# Interface mutations in a minibinder against ribosomal protein bL9

Target, bacterial large ribosomal subunit protein bL9: MEVILKRDFISLGYEGDICKVKDGYARNYLIPRNIAVVKNAANLRTLAQMQKSLEKKRAKRKMEAEILKGKIVDITVVIPMKVAENGKLYGSVSQQTIVDALKEKEIDINKRDVHMEKHIKELGDFEVEIKLYHSVNANIKIKVVNVDENAAAEEVKEENTAAVEA

Starting binder, 87 residues: PSRKEALEELVRRLRKYRRLVREKGSFNPEPMEVLEDIIDLIDDIKLSDALMKRITNLGDDSEKLPDEELIKKVNETIEAVKREIRS

The site includes a helical stretch of the target bearing Tyr25, Arg27, Asn28, Tyr29 and Arg33, which meets binder helices 2 and 3. The end of binder helix 1 and the following loop reach target Ile10, Lys111, Arg112 and His119. All complexes described here are models, and the outcomes drawn from them are predictions, not measurements. Each step mutates the current lead, the best binder so far.

## Step 1: Pro29 to Ser, Met32 to Ile, Glu36 to Lys, Met52 to Phe

Initially, Met32 rests on target Ile10 and Ser11, Glu36 lies against target Tyr25, Met52 grazes target Asn28, and Pro29 has no stable partner. The quadruple mutant is predicted to bind more tightly and becomes the current lead. Lys36 adds a hydrogen bond to target Ser11, Phe52 settles against target Asn28, Ile32 keeps only target Ser11, and Ser29 stays free. The added bond and fuller packing may both help, but no mutation is isolated.

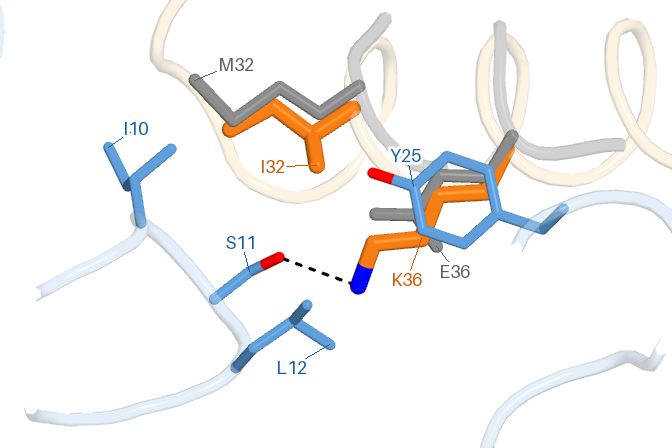
Glu36 to Lys and Met32 to Ile, with old side chains gray, new ones orange, and target Ile10, Ser11, Leu12 and Tyr25 blue. Only one of the repeated predictions is pictured each time, with dashes for its possible hydrogen bonds; a bond that most other predictions lack is treated as absent in the text.

## Step 2: Arg22 to Thr, Gly25 to His, Glu33 to Val, Asp60 to Phe

Asp60, in helix 3, hydrogen-bonds to target Tyr29 and forms a salt bridge with target Arg33. Arg22 and Gly25 skim target His119, while Glu33 makes no lasting contact. Predicted binding is far weaker, and the variant cannot be placed reliably. Losing the Asp60 carboxylate is a plausible cause, though the other mutations may contribute.

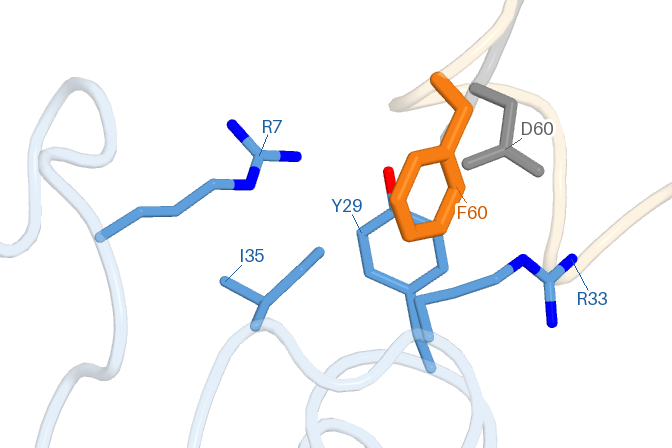
Asp60 to Phe, overlaid on the earlier pose, near target Arg7, Tyr29 and Arg33.

## Step 3: Phe27 to Gln, Ile32 to Glu, Lys36 to Phe, Ile39 to Leu

Loop residue Phe27 lies against target Lys111 and Arg112. Along helix 2, Ile32, Lys36 and Ile39 together cover target Ser11, Tyr25 and Tyr29. The predicted effect is negative, so the lead stands. Gln27 and Glu32 gain polar bonds to target Arg112, Glu32 takes over the Ser11 hydrogen bond from position 36, and Leu39 keeps its predecessor's partners. The gains apparently fail to offset the costs, which may include removing the lysine.

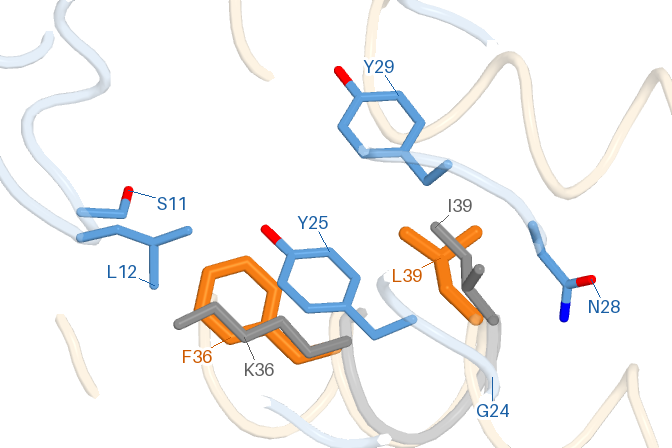
Ile39 to Leu and Lys36 to Phe beside target Ser11, Tyr25, Asn28 and Tyr29.

## Step 4: Ile39 to Thr

Ile39 touches target Tyr25 and Tyr29 and makes a backbone hydrogen bond to target Asn28. With threonine, predicted binding is essentially unchanged, and the lead keeps isoleucine. The smaller side chain gives up Tyr29, and binder Thr56 loses its hydrogen bond to target Arg33, suggesting that neither contact is essential. A new bond from binder Asn28 to the target Glu117 backbone may compensate.

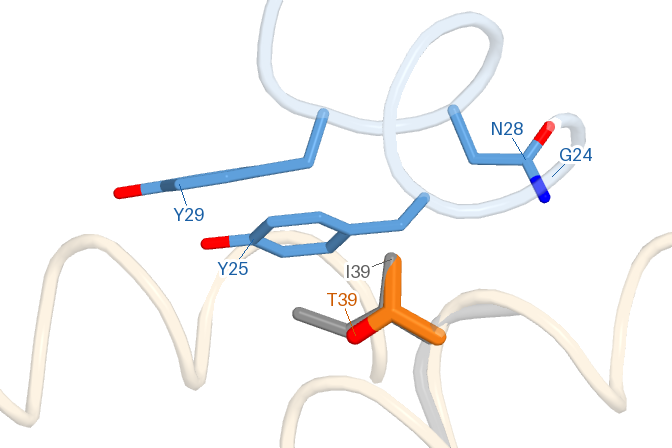
Ile39 to Thr with target Tyr25, Asn28 and Tyr29.

## Step 5: Pro1 to Met

The binder's N-terminal proline has no persistent contact with the target. The methionine variant is predicted to bind far more weakly and is dropped. Its model gives no trustworthy arrangement of the two chains, and the contacts do not explain why.

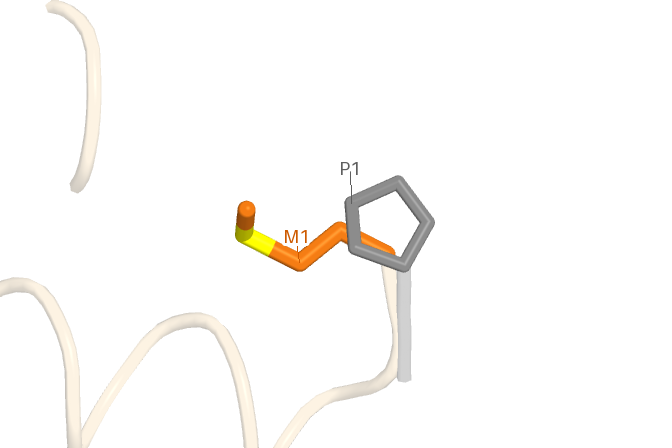
Pro1 to Met, overlaid on the earlier pose, with no target residue close enough to draw.

## Step 6: Gly25 to Thr

Gly25, just after helix 1, brushes target Gln95 and His119. Threonine is expected to reduce affinity and is not kept. It finds no stable partner, and binder Phe27 loses contact with target Arg112. The loop may need a backbone shape that glycine adopts more readily.

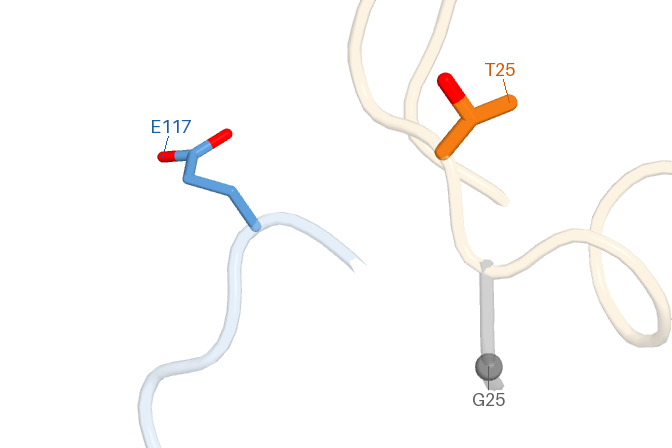
Gly25 to Thr near target Glu117, with the old binder overlaid on the new pose.

## Step 7: Phe27 to Tyr

The Phe27 ring leans on target Lys111 and Arg112. Adding a hydroxyl has a roughly neutral predicted effect, leaving the lead as it is. Tyr27 hydrogen-bonds to target Arg112 and also reaches target Ile10. The new bond may only repay the cost of displacing water.

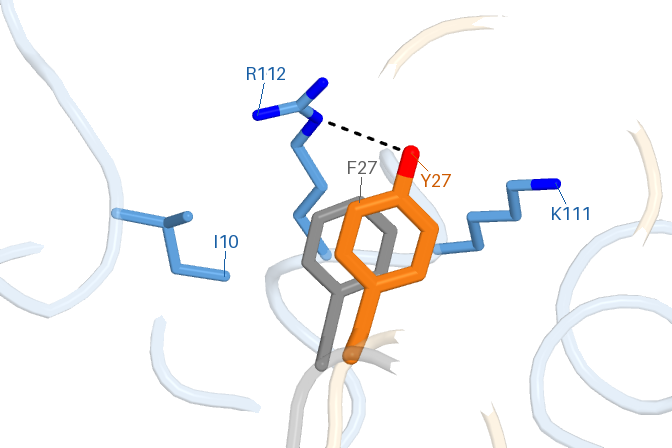
Phe27 to Tyr among target Ile10, Lys111 and Arg112.

## Step 8: Ser26 to Ala

Ser26 sits in the same loop without consistently touching the target. Predicted binding is stronger with alanine, which joins the current lead. Ala26 has no regular partner either, so direct contacts do not explain the gain. An effect on loop shape is possible.

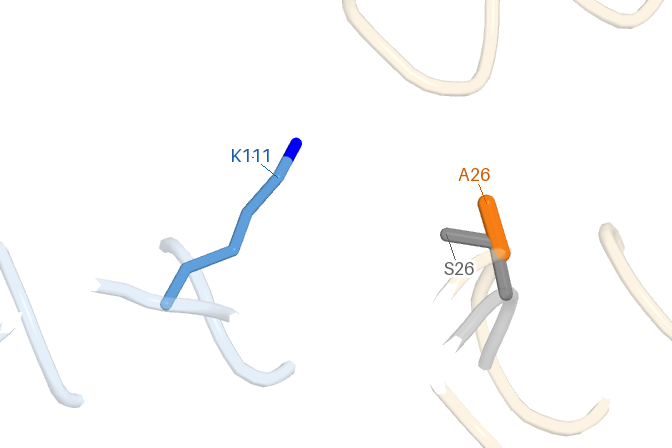
Ser26 to Ala near target Lys111.

## Step 9: Thr56 to Val, Gly59 to Gln

In helix 3, Thr56 touches target Asn28 and hydrogen-bonds to target Arg33, while the Gly59 backbone bonds to target Tyr29. The double mutant is predicted to bind more weakly and is set aside. Both new side chains contact Tyr29, and Gln59 hydrogen-bonds to target Tyr25. However, both original bonds disappear, as does the bond from the binder's Asp60 backbone to Tyr29. Bulk at position 59 may displace this tyrosine, although Val56 could also matter.

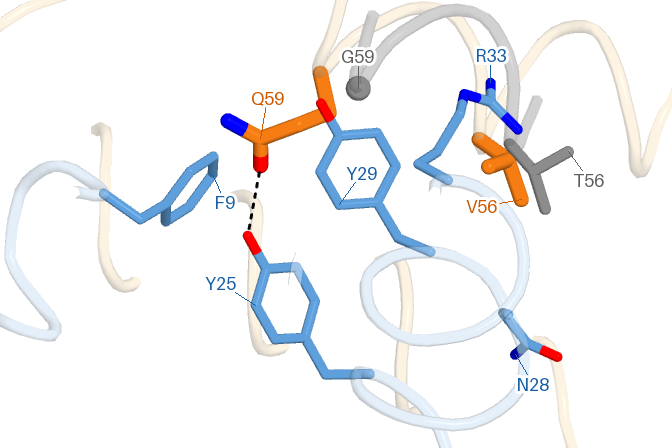
Thr56 to Val and Gly59 to Gln with target Tyr25, Asn28, Tyr29 and Arg33.

## Step 10: Phe52 to Ser, Glu63 to Leu

Phe52 covers target Asn28. Glu63, farther along helix 3, touches target Phe9 and holds target Arg112 through a salt bridge and a backbone hydrogen bond. Together the mutations have a negative predicted effect, and neither is retained. Ser52 has no stable contact, Leu63 keeps only Phe9, and binder Asp67 loses its salt bridge to target Lys111. Lost packing, lost charge pairing or both could be responsible.

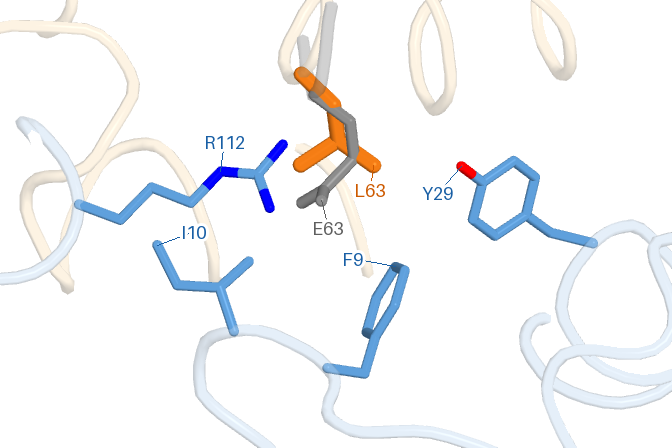
Glu63 to Leu beside target Phe9, Ile10, Tyr29 and Arg112.

## Step 11: Gly25 to Arg, Ile39 to Tyr

In the current lead, the Gly25 backbone hydrogen-bonds to target His119, and Ile39 sits against target Tyr25 and Tyr29. This pair is expected to reduce affinity greatly and is discarded. No dependable complex emerges. Arginine may distort the loop, consistent with step 6, and tyrosine may be too large for position 39.

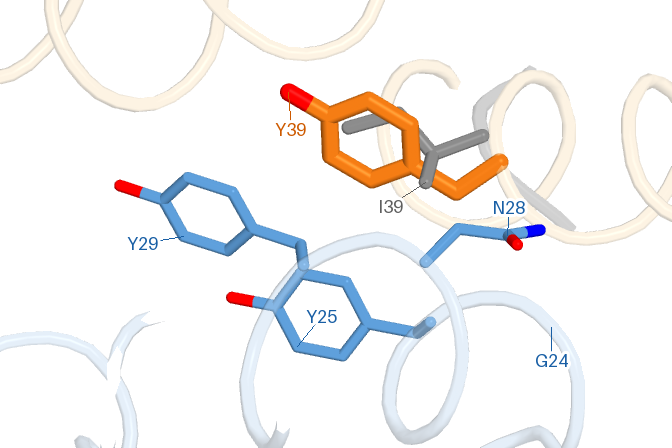
Ile39 to Tyr with target Tyr25, Asn28 and Tyr29.

## Step 12: Lys36 to Phe

Lys36 hydrogen-bonds to target Ser11 and lies along target Tyr25. With phenylalanine as the sole change, predicted binding is weaker, so lysine stays. The ring contacts target Phe9 and Tyr25 but cannot supply the hydrogen bond, which seems to be worth more than aromatic packing.

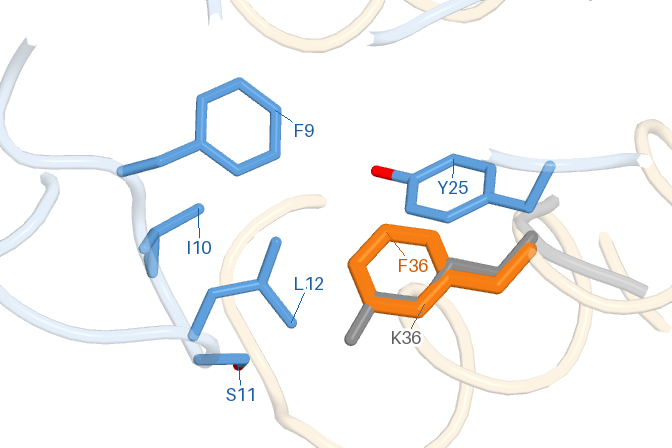
Lys36 to Phe near target Phe9, Ser11 and Tyr25.

## Step 13: Arg22 to Asn, Phe27 to Val

Arg22, in helix 1, makes only glancing contact with target His119, while Phe27 meets target Ile10, Lys111 and Arg112. The predicted effect is positive, and both mutations enter the current lead. Asn22 forms a backbone hydrogen bond to His119. Val27 keeps the ring's partners and adds target Gln95, though binder Glu63 loses its backbone bond to target Arg112. The loop may seat more closely, but either mutation could account for the gain.

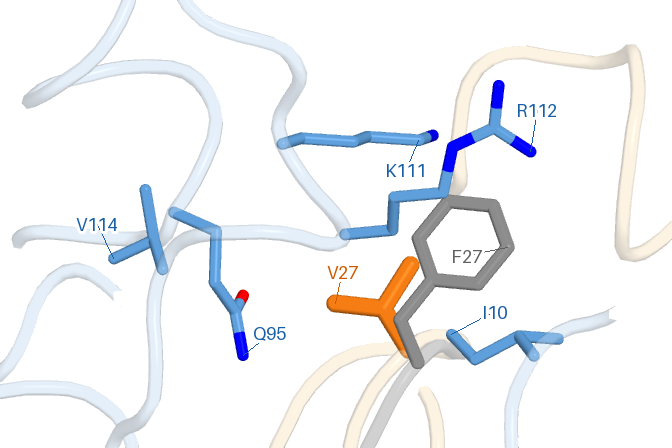
Phe27 to Val among target Ile10, Gln95, Lys111 and Arg112.

## Step 14: Gly59 to Ile

Gly59 engages target Tyr29 through a backbone hydrogen bond. The isoleucine variant is predicted to bind much more weakly and is rejected. Ile59 presses against target Tyr25 and Tyr29, but Tyr29 loses its bonds to the binder backbone at positions 59 and 60, along with its contact with binder Ile39. As in step 9, a side chain here probably takes space the tyrosine needs.

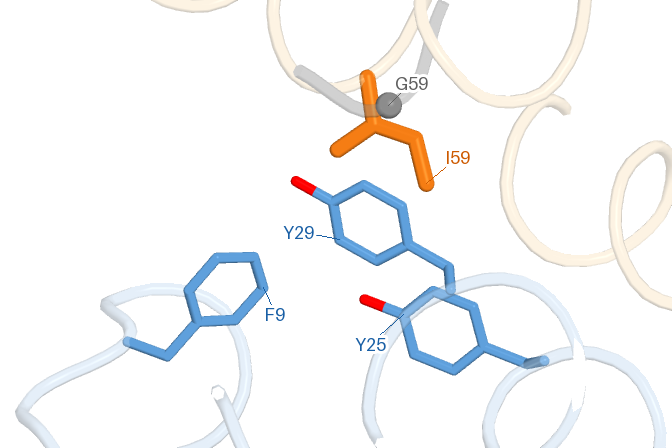
Gly59 to Ile beside target Phe9, Tyr25 and Tyr29.

## Step 15: Lys36 to Asn

Lys36 spans target Ser11 and Tyr25. Asparagine is expected to reduce affinity, and the lead is unchanged. Asn36 touches and hydrogen-bonds to Tyr25 but no longer engages Ser11. Together with step 12, this suggests that the position needs reach as well as polarity.

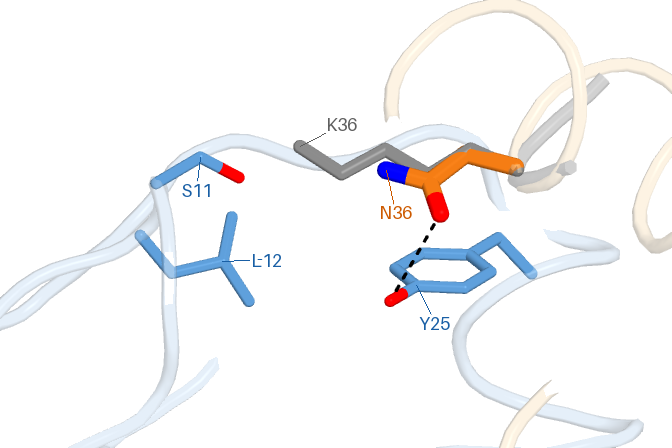
Lys36 to Asn with target Ser11, Leu12 and Tyr25.

## The final design and what the target favors

The best design is the lead from step 13, predicted to bind far more tightly than the starting binder. It carries Arg22 to Asn, Ser26 to Ala, Phe27 to Val, Pro29 to Ser, Met32 to Ile, Glu36 to Lys and Met52 to Phe.

Final sequence: PSRKEALEELVRRLRKYRRLVNEKGAVNSEPIEVLKDIIDLIDDIKLSDALFKRITNLGDDSEKLPDEELIKKVNETIEAVKREIRS

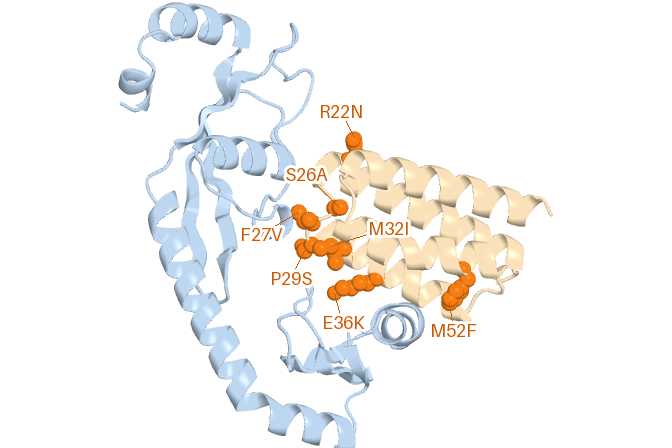
The final complex, with the target pale blue, the binder pale orange and side chains that differ from the start as orange spheres.

Around target Tyr25 and Tyr29, the predictions favor glycine at binder position 59, a long hydrogen-bond donor at 36 that reaches target Ser11, and a modest side chain at 39, either isoleucine or threonine. Nonpolar Ile32 and Phe52 provide packing, though neither is tested alone.

Acidic binder residues match the target's positive charges in the final model: Asp37, Asp43, Asp60, Glu63 and Asp67 pair with target Lys22, Arg27, Arg33, Arg7 and Lys111, respectively. Their individual contributions remain unresolved.

In the binder loop, the predictions favor Gly25, Ala26 and a side chain at 27 that can pack, whether valine or an aromatic ring. The binder backbone at 22, 23 and 25 bonds to target His119.

The models argue against bulk at 25 or 59, an aromatic or short side chain at 36 and, for unclear reasons, methionine at position 1. Added contacts appear not to help when they cost the binder its hydrogen bonds to target Ser11 or Tyr29.